# Nanobody variants against the bacterial toxin RelE

The target was the bacterial toxin RelE: MAKYHVAFLSSAEKELKKLPAQLIARIVPHLENLASNPRPSGCKKLRGGDGEWRIRVGDWRVVYTIDDGKSLVEVTRIRHRSEVYHP

The starting nanobody, numbered sequentially along its chain, was: AVQLQASGGGFVQPGGSLRLSCAASGFDSTFGIMGWFRQAPGKEREFVSYINLLYGRTYYADSVKGRFTISRDNSKNTVYLQMNSLRAEDTATYYCAKSDSLVGSGEPDWYDYWGQGTQVTVSS

This is the structural model for those sequences.
């Protein structure tokens, strides 16, 4: 049973929608899992001031924040592993 | 502001069919969950069905499985509920609802936006 809402920043929504349908189909189950387990095996808390986490799906990284008080996961970016993550 | 408009209700005999529509406006995203709830007089609001707008996965309350089908038309920002084999106990005001979450729930508190209801009456 889901405990967290999984929402998207507008920019992250646009990034997901630009991906090929096969890749979206691979990413979505991992996003669904965040609703039940926002800190799954293999997640990493990113350095920086924003409280961001990331999970990997193939060559892609999904970056998100967790607000346990609001039971909210918010996806902020979807980036290829070759892209630079910075504050 | 987000607005949801439910329509398609009416009177029907037991065993009949109706198709409800829920048109959404005030946003331009196909993200989120849209669903249907119903409420009969004197009863609590009951989950009926929801659909994920991005990839189309559907979920149903046990009481309607096999009889009701939820679907979407993203080009029209509209969700439909096809109701077949209607029974007297399906009589209720039907409400559509939307959540901005990618993941849905059968709990009414999960939904951020609610439409006006449309009446469905199943009677001999």
């Amino acid at each position: 049973m889901a405990k967290y809402h999984v929402a998207f920043l507008s920019s992250a929504e646009k990034e997901l929608k630009k991906l090929p349908a096969q890749l979206i189909a691979r990413i979505v189950p991992h996003l669904e899992n965040l609703a039940s387990n926002p800190r799954p095996s293999g997640c990493k808390k990113l350095r920086g001031g924003d409280g961001e986490w990331r999970i990997r799906v193939g060559d892609w990284r999904v970056v998100y924040t967790i607000d346990d008080g609001k039971s909210l996961v918010e996806v902020t970016r979807i980036r290829h592993r070759s892209e630079v993550y910075h504050p | 502001a987000v607005q949801l408009q439910a329509s398609g209700g009416g009177f029907v005999q037991p065993g009949g069919s109706l198709r409800l529509s829920c048109a959404a406006s005030g946003f331009d995203s196909t993200f989120g969950i849209m669903g249907w709830f119903r409420q009969a007089p004197g009863k609590e609001r009951e989950f009926v069905s929801y659909i994920n707008l991005l990839y189309g996965r559907t979920y149903y309350a046990d009481s309607v499985k096999g009889r009701f089908t939820i679907s979407r038309d993203n080009s029209k920002n509209t969700v439909y509920l096809q109701m077949n084999s209607l029974r007297a106990e399906d009589t209720a005001t039907y409400y559509c609802a939307k959540s901005d979450s990618l993941v849905g729930s059968g709990e009414p508190d999960w939904y951020d936006y609610w439409g006006q209801g449309t009446q469905v009456t199943v009677s001999s």

Every structure and outcome here was computed, and no binding was measured.

1. The first variant changed Phe31 to Ile in the nanobody's CDR1 loop, where the aromatic ring had rested against the target's Phe8, Glu13, Leu16 and Lys17. The modelled interface improved greatly, and this variant became the template, the design on which further mutations were made. Ile31 touched only Phe8 and Glu13, but the binder's Thr30 gained a backbone hydrogen bond to Glu13, and its Leu102 reached the target's Glu32. The smaller hydrophobic side chain may have let the surrounding residues settle closer.

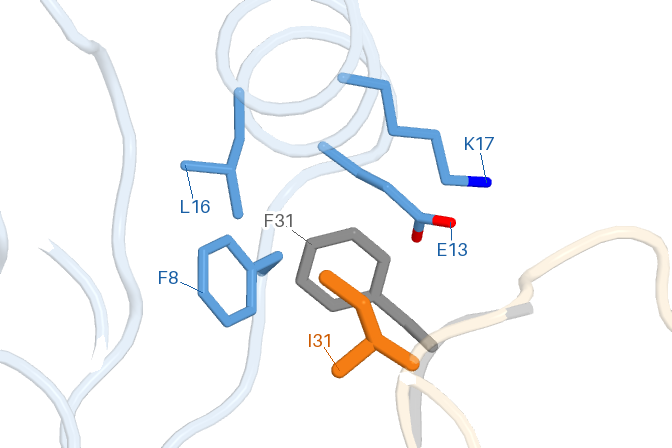
Phe31 to Ile, with the old side chain in gray, the new one in orange and the target's Phe8, Glu13, Leu16 and Lys17 in blue. Each close-up shows one of several predicted models, with close polar atoms joined by dashes; some don't hold up in repeat predictions, and the text doesn't count them.

2. Ser29 to Arg and Ile33 to Val came together in CDR1. Ser29 had hydrogen-bonded to the target's Glu13, while Ile33 had no lasting contact with RelE. The pair ranked better, and both mutations entered the template. Arg29 formed a hydrogen bond to the backbone of the target's Phe8 and lay against Ser10 and Glu13, whereas Val33 stayed out of contact. Arginine's longer reach was a plausible explanation, though this variant did not separate the two changes.

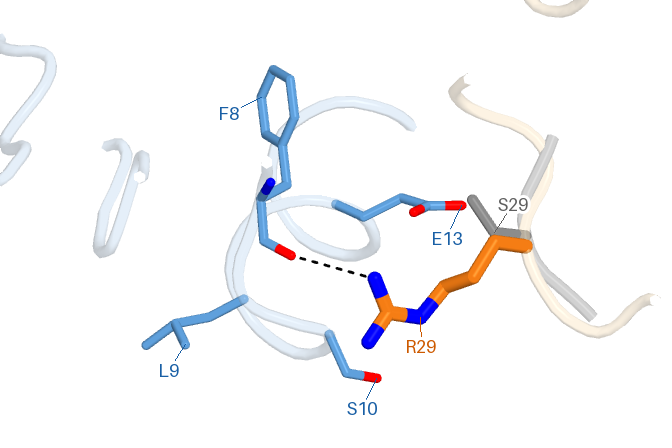
Ser29 to Arg beside the target's Phe8, Leu9, Ser10 and Glu13.

3. Thr30 to Asn altered a CDR1 residue that hydrogen-bonded to the target's Glu13 and Lys17 and also made a backbone hydrogen bond to Glu13. The mutation was computed to be strongly unfavorable. Asn30 kept the backbone bond and the link to Lys17 but lost the side-chain bond to Glu13. Threonine's hydroxyl can both donate and accept hydrogen bonds, and it probably fitted between these opposite charges better than the longer amide did.

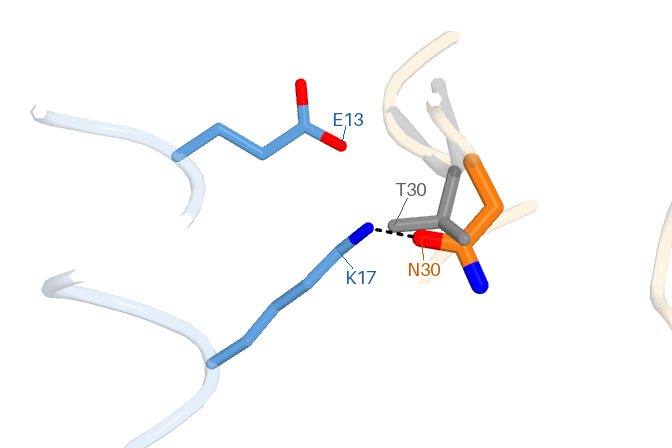
Thr30 to Asn with the target's Glu13 and Lys17.

4. Asp28 to Thr removed a negative charge from a CDR1 position that had no consistent partner on the target. It was predicted to be neutral and was not kept. Thr28 found no partner either, which may explain the tolerance. Elsewhere, the binder's Tyr55 lost its hydrogen bond to the target's Glu32 at no apparent cost.

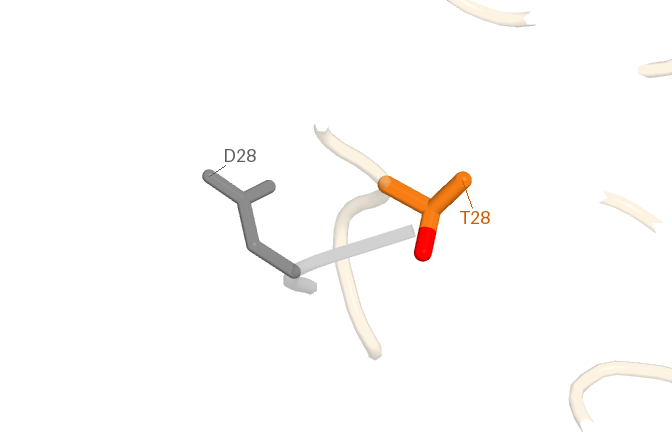
Asp28 to Thr, with no target residue near enough to be drawn.

5. Asp28 to Thr was then paired with Asp100 to Glu in CDR3, where the aspartate only grazed the target's Val6 and Ala7. The variant ranked about level with the template, which stayed unchanged. Thr28 again made no lasting contact, Glu100 was as peripheral as Asp100, and the binder's Arg29 no longer lay against the target's Glu13. Lengthening the acidic side chain apparently brought nothing useful within reach.

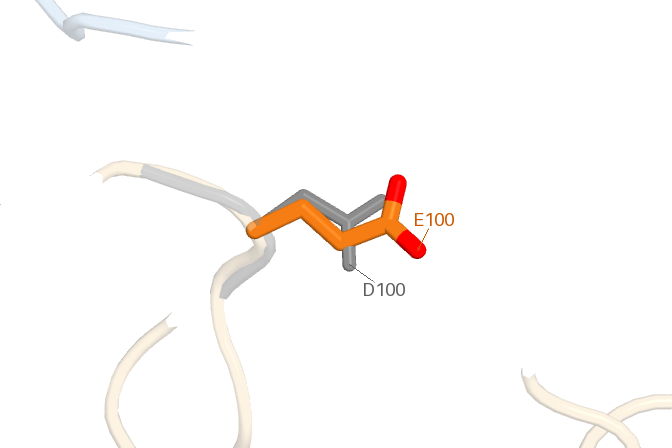
Asp100 to Glu, with no target residue close enough to appear.

6. Trp110 to Phe changed a CDR3 residue that lay across the target's Ala2, Lys3, Tyr4 and His5 and made a backbone hydrogen bond to His5. The variant was expected to be a much weaker binder. Phe110 preserved the hydrogen bond and most of the packing but no longer touched Lys3. Tryptophan's broad double ring likely covered this N-terminal stretch in a way that a smaller aromatic could not.

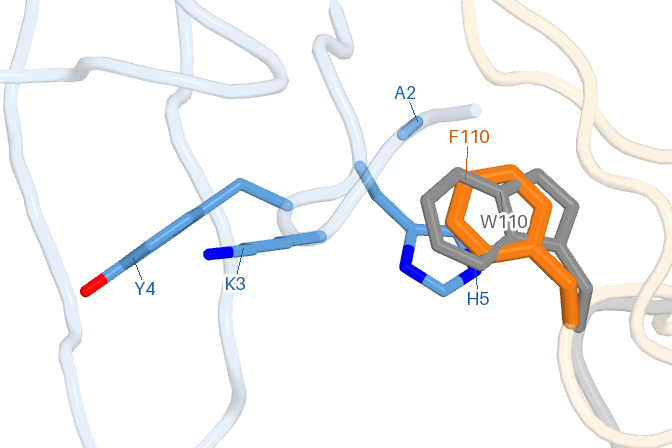
Trp110 to Phe against the target's Ala2, Lys3, Tyr4 and His5.

7. Gly104 to Ile added a branched side chain at a CDR3 position with no persistent target contact. The variant ranked far worse. It could not be placed reliably on RelE, so there were no contacts to explain the drop. Glycine takes little room and allows backbone angles that other residues resist, and the loop may have needed either property.

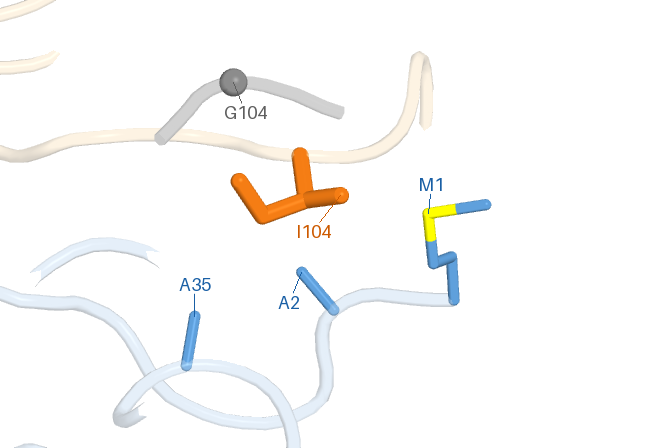
Gly104 to Ile, overlaid on the template's pose, near the target's Met1, Ala2 and Ala35.

8. Arg57 to His in CDR2 was combined with Trp110 to Asn. Arg57 had formed a salt bridge with the target's Glu32, and Trp110 had covered Ala2 through His5. The combination was predicted to be highly deleterious, and its binding geometry was uncertain. A shorter, mostly uncharged histidine would be a poor partner for glutamate, and asparagine offers little packing surface, so either mutation could have been responsible.

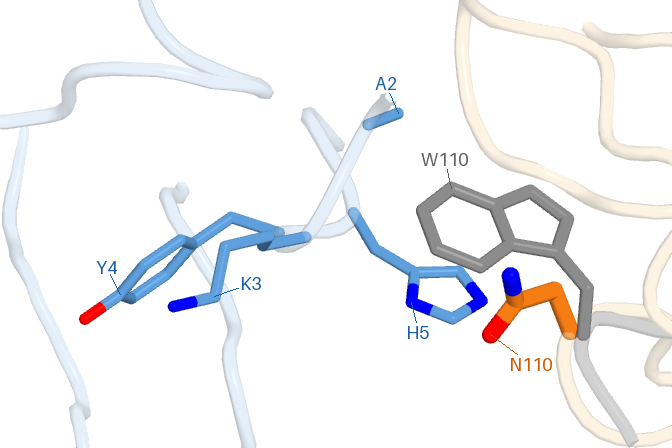
Trp110 to Asn, overlaid on the template's pose, with the target's Ala2 through His5.

9. Arg57 to Tyr and Gly104 to Arg replaced the salt-bridge partner of the target's Glu32 and the noncontacting CDR3 glycine. This variant was computed to be very unfavorable, and no dependable complex emerged. An arginine at a different position did not seem to substitute for Arg57. The lost salt bridge, a crowded CDR3 loop or both may have been to blame.

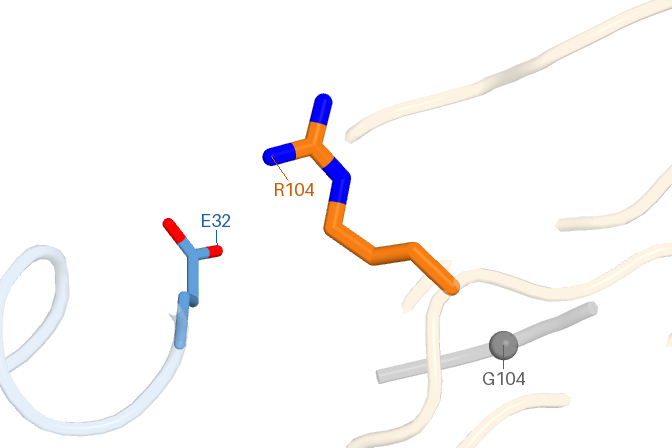
Gly104 to Arg, superimposed on the template's pose, near the target's Glu32.

10. Ile31 to Asn put a polar side chain of similar size where isoleucine had leaned on the target's Phe8 and Glu13. The modelled interface deteriorated sharply, leaving the nanobody's position in doubt. An amide is costly to bury beside a phenyl ring without good hydrogen-bond partners. Taken with the first variant, this suggested that position 31 needed to be both compact and hydrophobic.

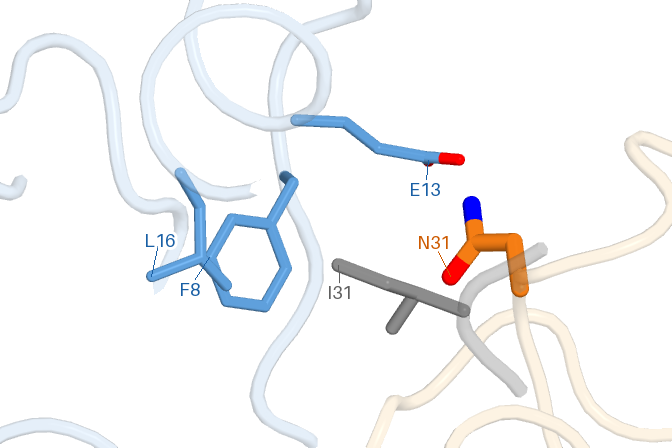
Ile31 to Asn, laid onto the template's pose, with the target's Phe8, Glu13 and Leu16.

11. Tyr55 to Thr in CDR2 came with Asp100 to Glu. Tyr55 had touched the target's Val28 and hydrogen-bonded to Glu32, while Asp100 had only brushed Val6 and Ala7. The pair was predicted to be beneficial and was carried forward as the template. Thr55 made just glancing contact with Val28 and Glu32, and Glu100 stayed marginal, so the contacts did not explain the gain. The neutral result with Glu100 in variant 5 pointed toward position 55, but Thr55 was never tested alone.

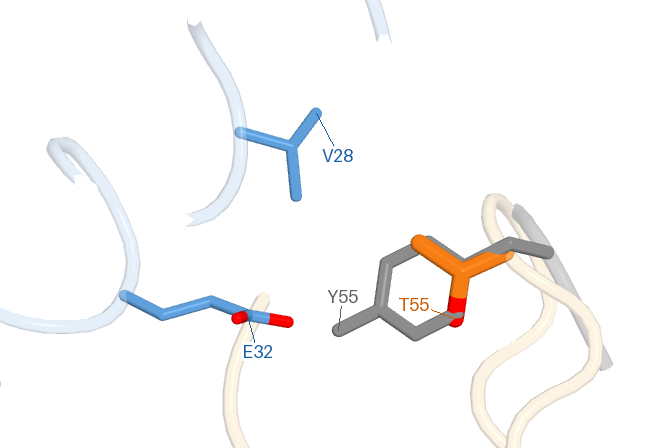
Tyr55 to Thr beside the target's Val28 and Glu32.

12. Thr30 to Tyr and Thr55 to Lys replaced two threonines, the first hydrogen-bonded to the target's Glu13 and Lys17 and the second skimming Val28 and Glu32. The variant ranked far below the template and had no well-defined placement. Tyrosine carries its hydroxyl much farther from the backbone and probably could not reproduce the bonds of Thr30, though the long, charged Lys55 may also have contributed.

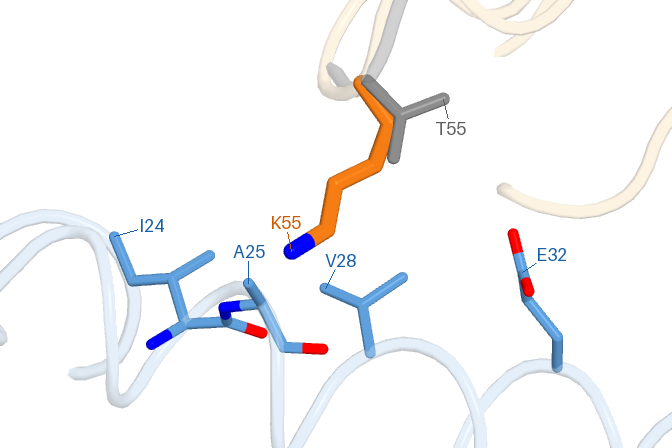
Thr55 to Lys, overlaid on the template's pose, with the target's Ile24, Ala25, Val28 and Glu32.

13. Thr55 to Lys was next paired with Ser101 to Thr. In CDR3, Ser101 had sat against the target's His5 and hydrogen-bonded to the backbone of Val6. The result was expected to be a far weaker binder, and its contacts could not be assigned with confidence. Even an added methyl group might crowd a residue so close to the target's strand, but Lys55, shared with the previous variant, was just as plausible a cause.

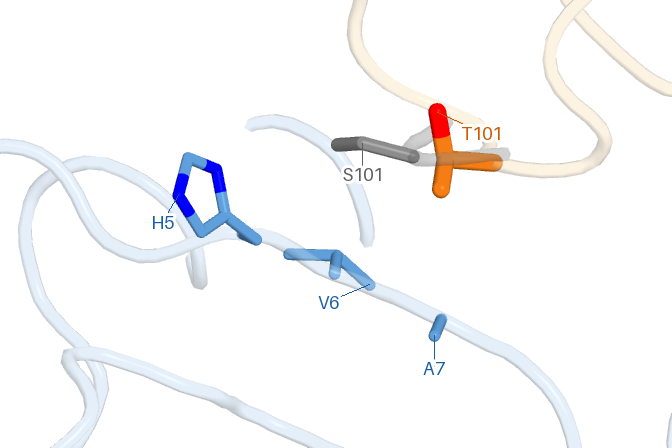
Ser101 to Thr alongside the target's His5, Val6 and Ala7.

14. Thr55 to Phe and Ser101 to Leu put larger hydrophobic residues at the same two sites, one at the fringe of the target's Val28 and Glu32 and the other against His5 and Val6. The modelled interface deteriorated severely, with no trustworthy arrangement of the two proteins. Leucine has no hydroxyl to bond with the Val6 backbone, and phenylalanine restored aromatic bulk at position 55. Either could have hurt.

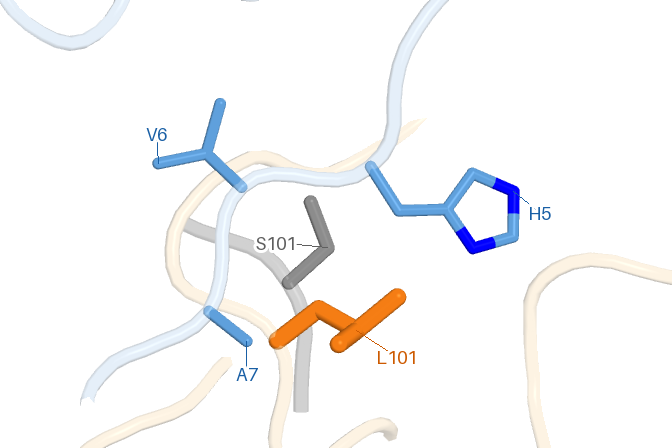
Ser101 to Leu with the target's His5, Val6 and Ala7.

15. Arg29 to Thr was combined with Leu102 to Trp. Arg29 had engaged the target's Phe8, Ser10 and Glu13. Leu102, in CDR3, had made a backbone-to-backbone hydrogen bond with Val6 and nestled among Val6, Phe8, Leu31 and Glu32. The pair was computed to be strongly unfavorable and gave no reliable binding mode. Tryptophan was probably too large for this space between strand and helix, although its effect could not be separated from the loss of arginine.

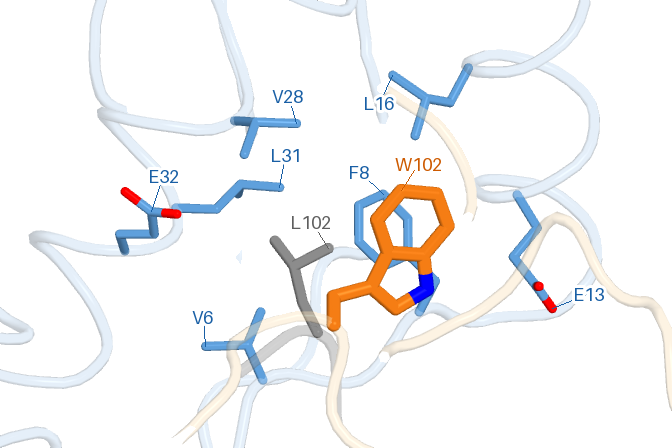
Leu102 to Trp among target residues including Val6, Phe8, Leu31 and Glu32.

16. Arg29 to Lys and Thr30 to Val were conservative changes to CDR1 neighbors that together contacted the target's Phe8, Ser10, Glu13 and Lys17. The variant ranked worse. Lys29 kept the bond to the Phe8 backbone and the contact with Glu13 but lost Ser10. Val30 retained the backbone bond to Glu13 and merely rested against Lys17, while the binder's Trp110 lost touch with the target's Ala2. Valine mimics threonine's shape without its hydroxyl, so the missing hydrogen bonds may explain part of the decline.

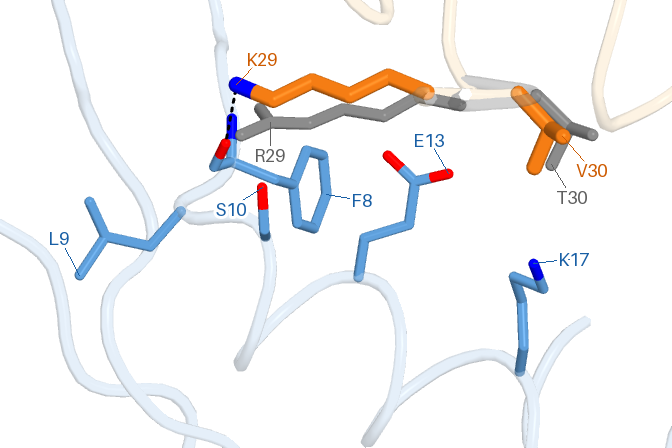
Arg29 to Lys and Thr30 to Val with the target's Phe8, Leu9, Ser10, Glu13 and Lys17.

17. Arg29 to Leu came with Asn52 to Asp in CDR2. Arg29 had bonded to the backbone of the target's Phe8, while Asn52 had scarcely reached Glu32. The combination was predicted to be severely deleterious, and the model of the complex was unreliable. Leucine's side chain cannot donate a hydrogen bond, and Asp52 may have been repelled by Glu32, but their separate effects were unknown.

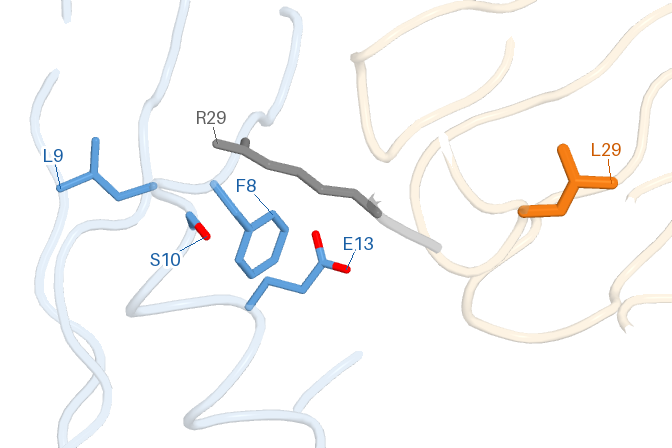
Arg29 to Leu, laid onto the template's pose, near the target's Phe8, Leu9, Ser10 and Glu13.

18. Arg29 to Ser, on its own, restored the starting residue where arginine had contacted the target's Phe8, Ser10 and Glu13. The variant was expected to be a weaker binder. Ser29 hydrogen-bonded to Glu13 but reached neither Phe8 nor Ser10, and the binder's Thr30 lost its side-chain bond to Glu13. This isolated a contribution from Arg29, which may have come both from its reach and from leaving Glu13 available to Thr30.

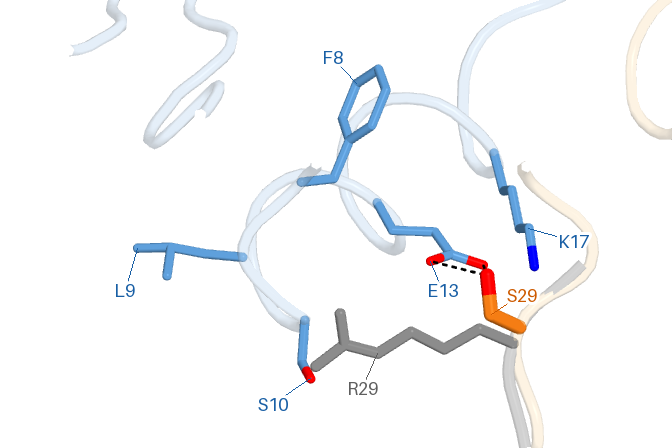
Arg29 to Ser with the target's Phe8, Leu9, Ser10, Glu13 and Lys17.

The best design overall was variant 11, which ranked far better than the start. It carried Ser29 to Arg, Phe31 to Ile, Ile33 to Val, Tyr55 to Thr and Asp100 to Glu.

Its sequence was: AVQLQASGGGFVQPGGSLRLSCAASGFDRTIGVMGWFRQAPGKEREFVSYINLLTGRTYYADSVKGRFTISRDNSKNTVYLQMNSLRAEDTATYYCAKSESLVGSGEPDWYDYWGQGTQVTVSS

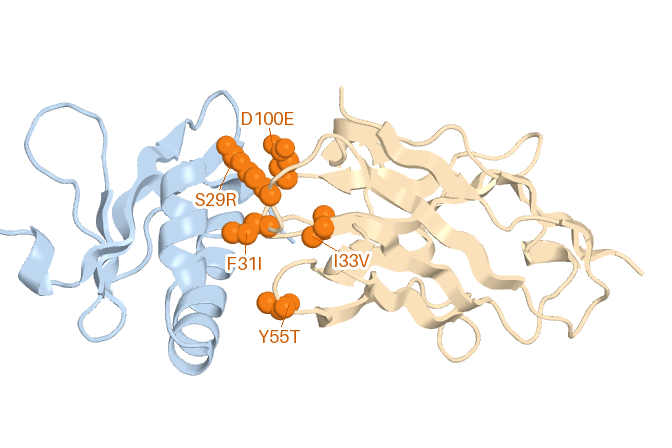
The final complex, with RelE in pale blue, the nanobody in pale orange and the side chains that differ from the start as orange spheres.

Against RelE, the predictions favored a CDR1 with closely matched side chains. These were a long arginine at position 29 to reach the backbone of the target's Phe8, a threonine at 30 to hydrogen-bond with both Glu13 and Lys17, and a compact, hydrophobic isoleucine at 31 against Phe8 and Glu13. In CDR3, they favored a broad tryptophan at 110 over the target's Ala2 through His5, and glycine at 104 despite its lack of contacts.

The binder's Ser101 and Leu102 held the target's strand at Val6, while its Val103 rested on the helix at Glu32 and Ala35 and its Arg57 paired with Glu32. That suggested a small hydroxyl at 101, a medium hydrophobic residue at 102 and a positive charge at 57. The evidence here was less direct, since these three were changed only alongside other mutations and Val103 was never varied.

Binder positions 28 and 100 tolerated the modest changes tried, and the best design had a small residue at 55. The clearest things to avoid, as predicted, were an aromatic or polar residue at 31, replacing the threonine at 30, shortening Arg29, shrinking Trp110 and adding bulk at Gly104.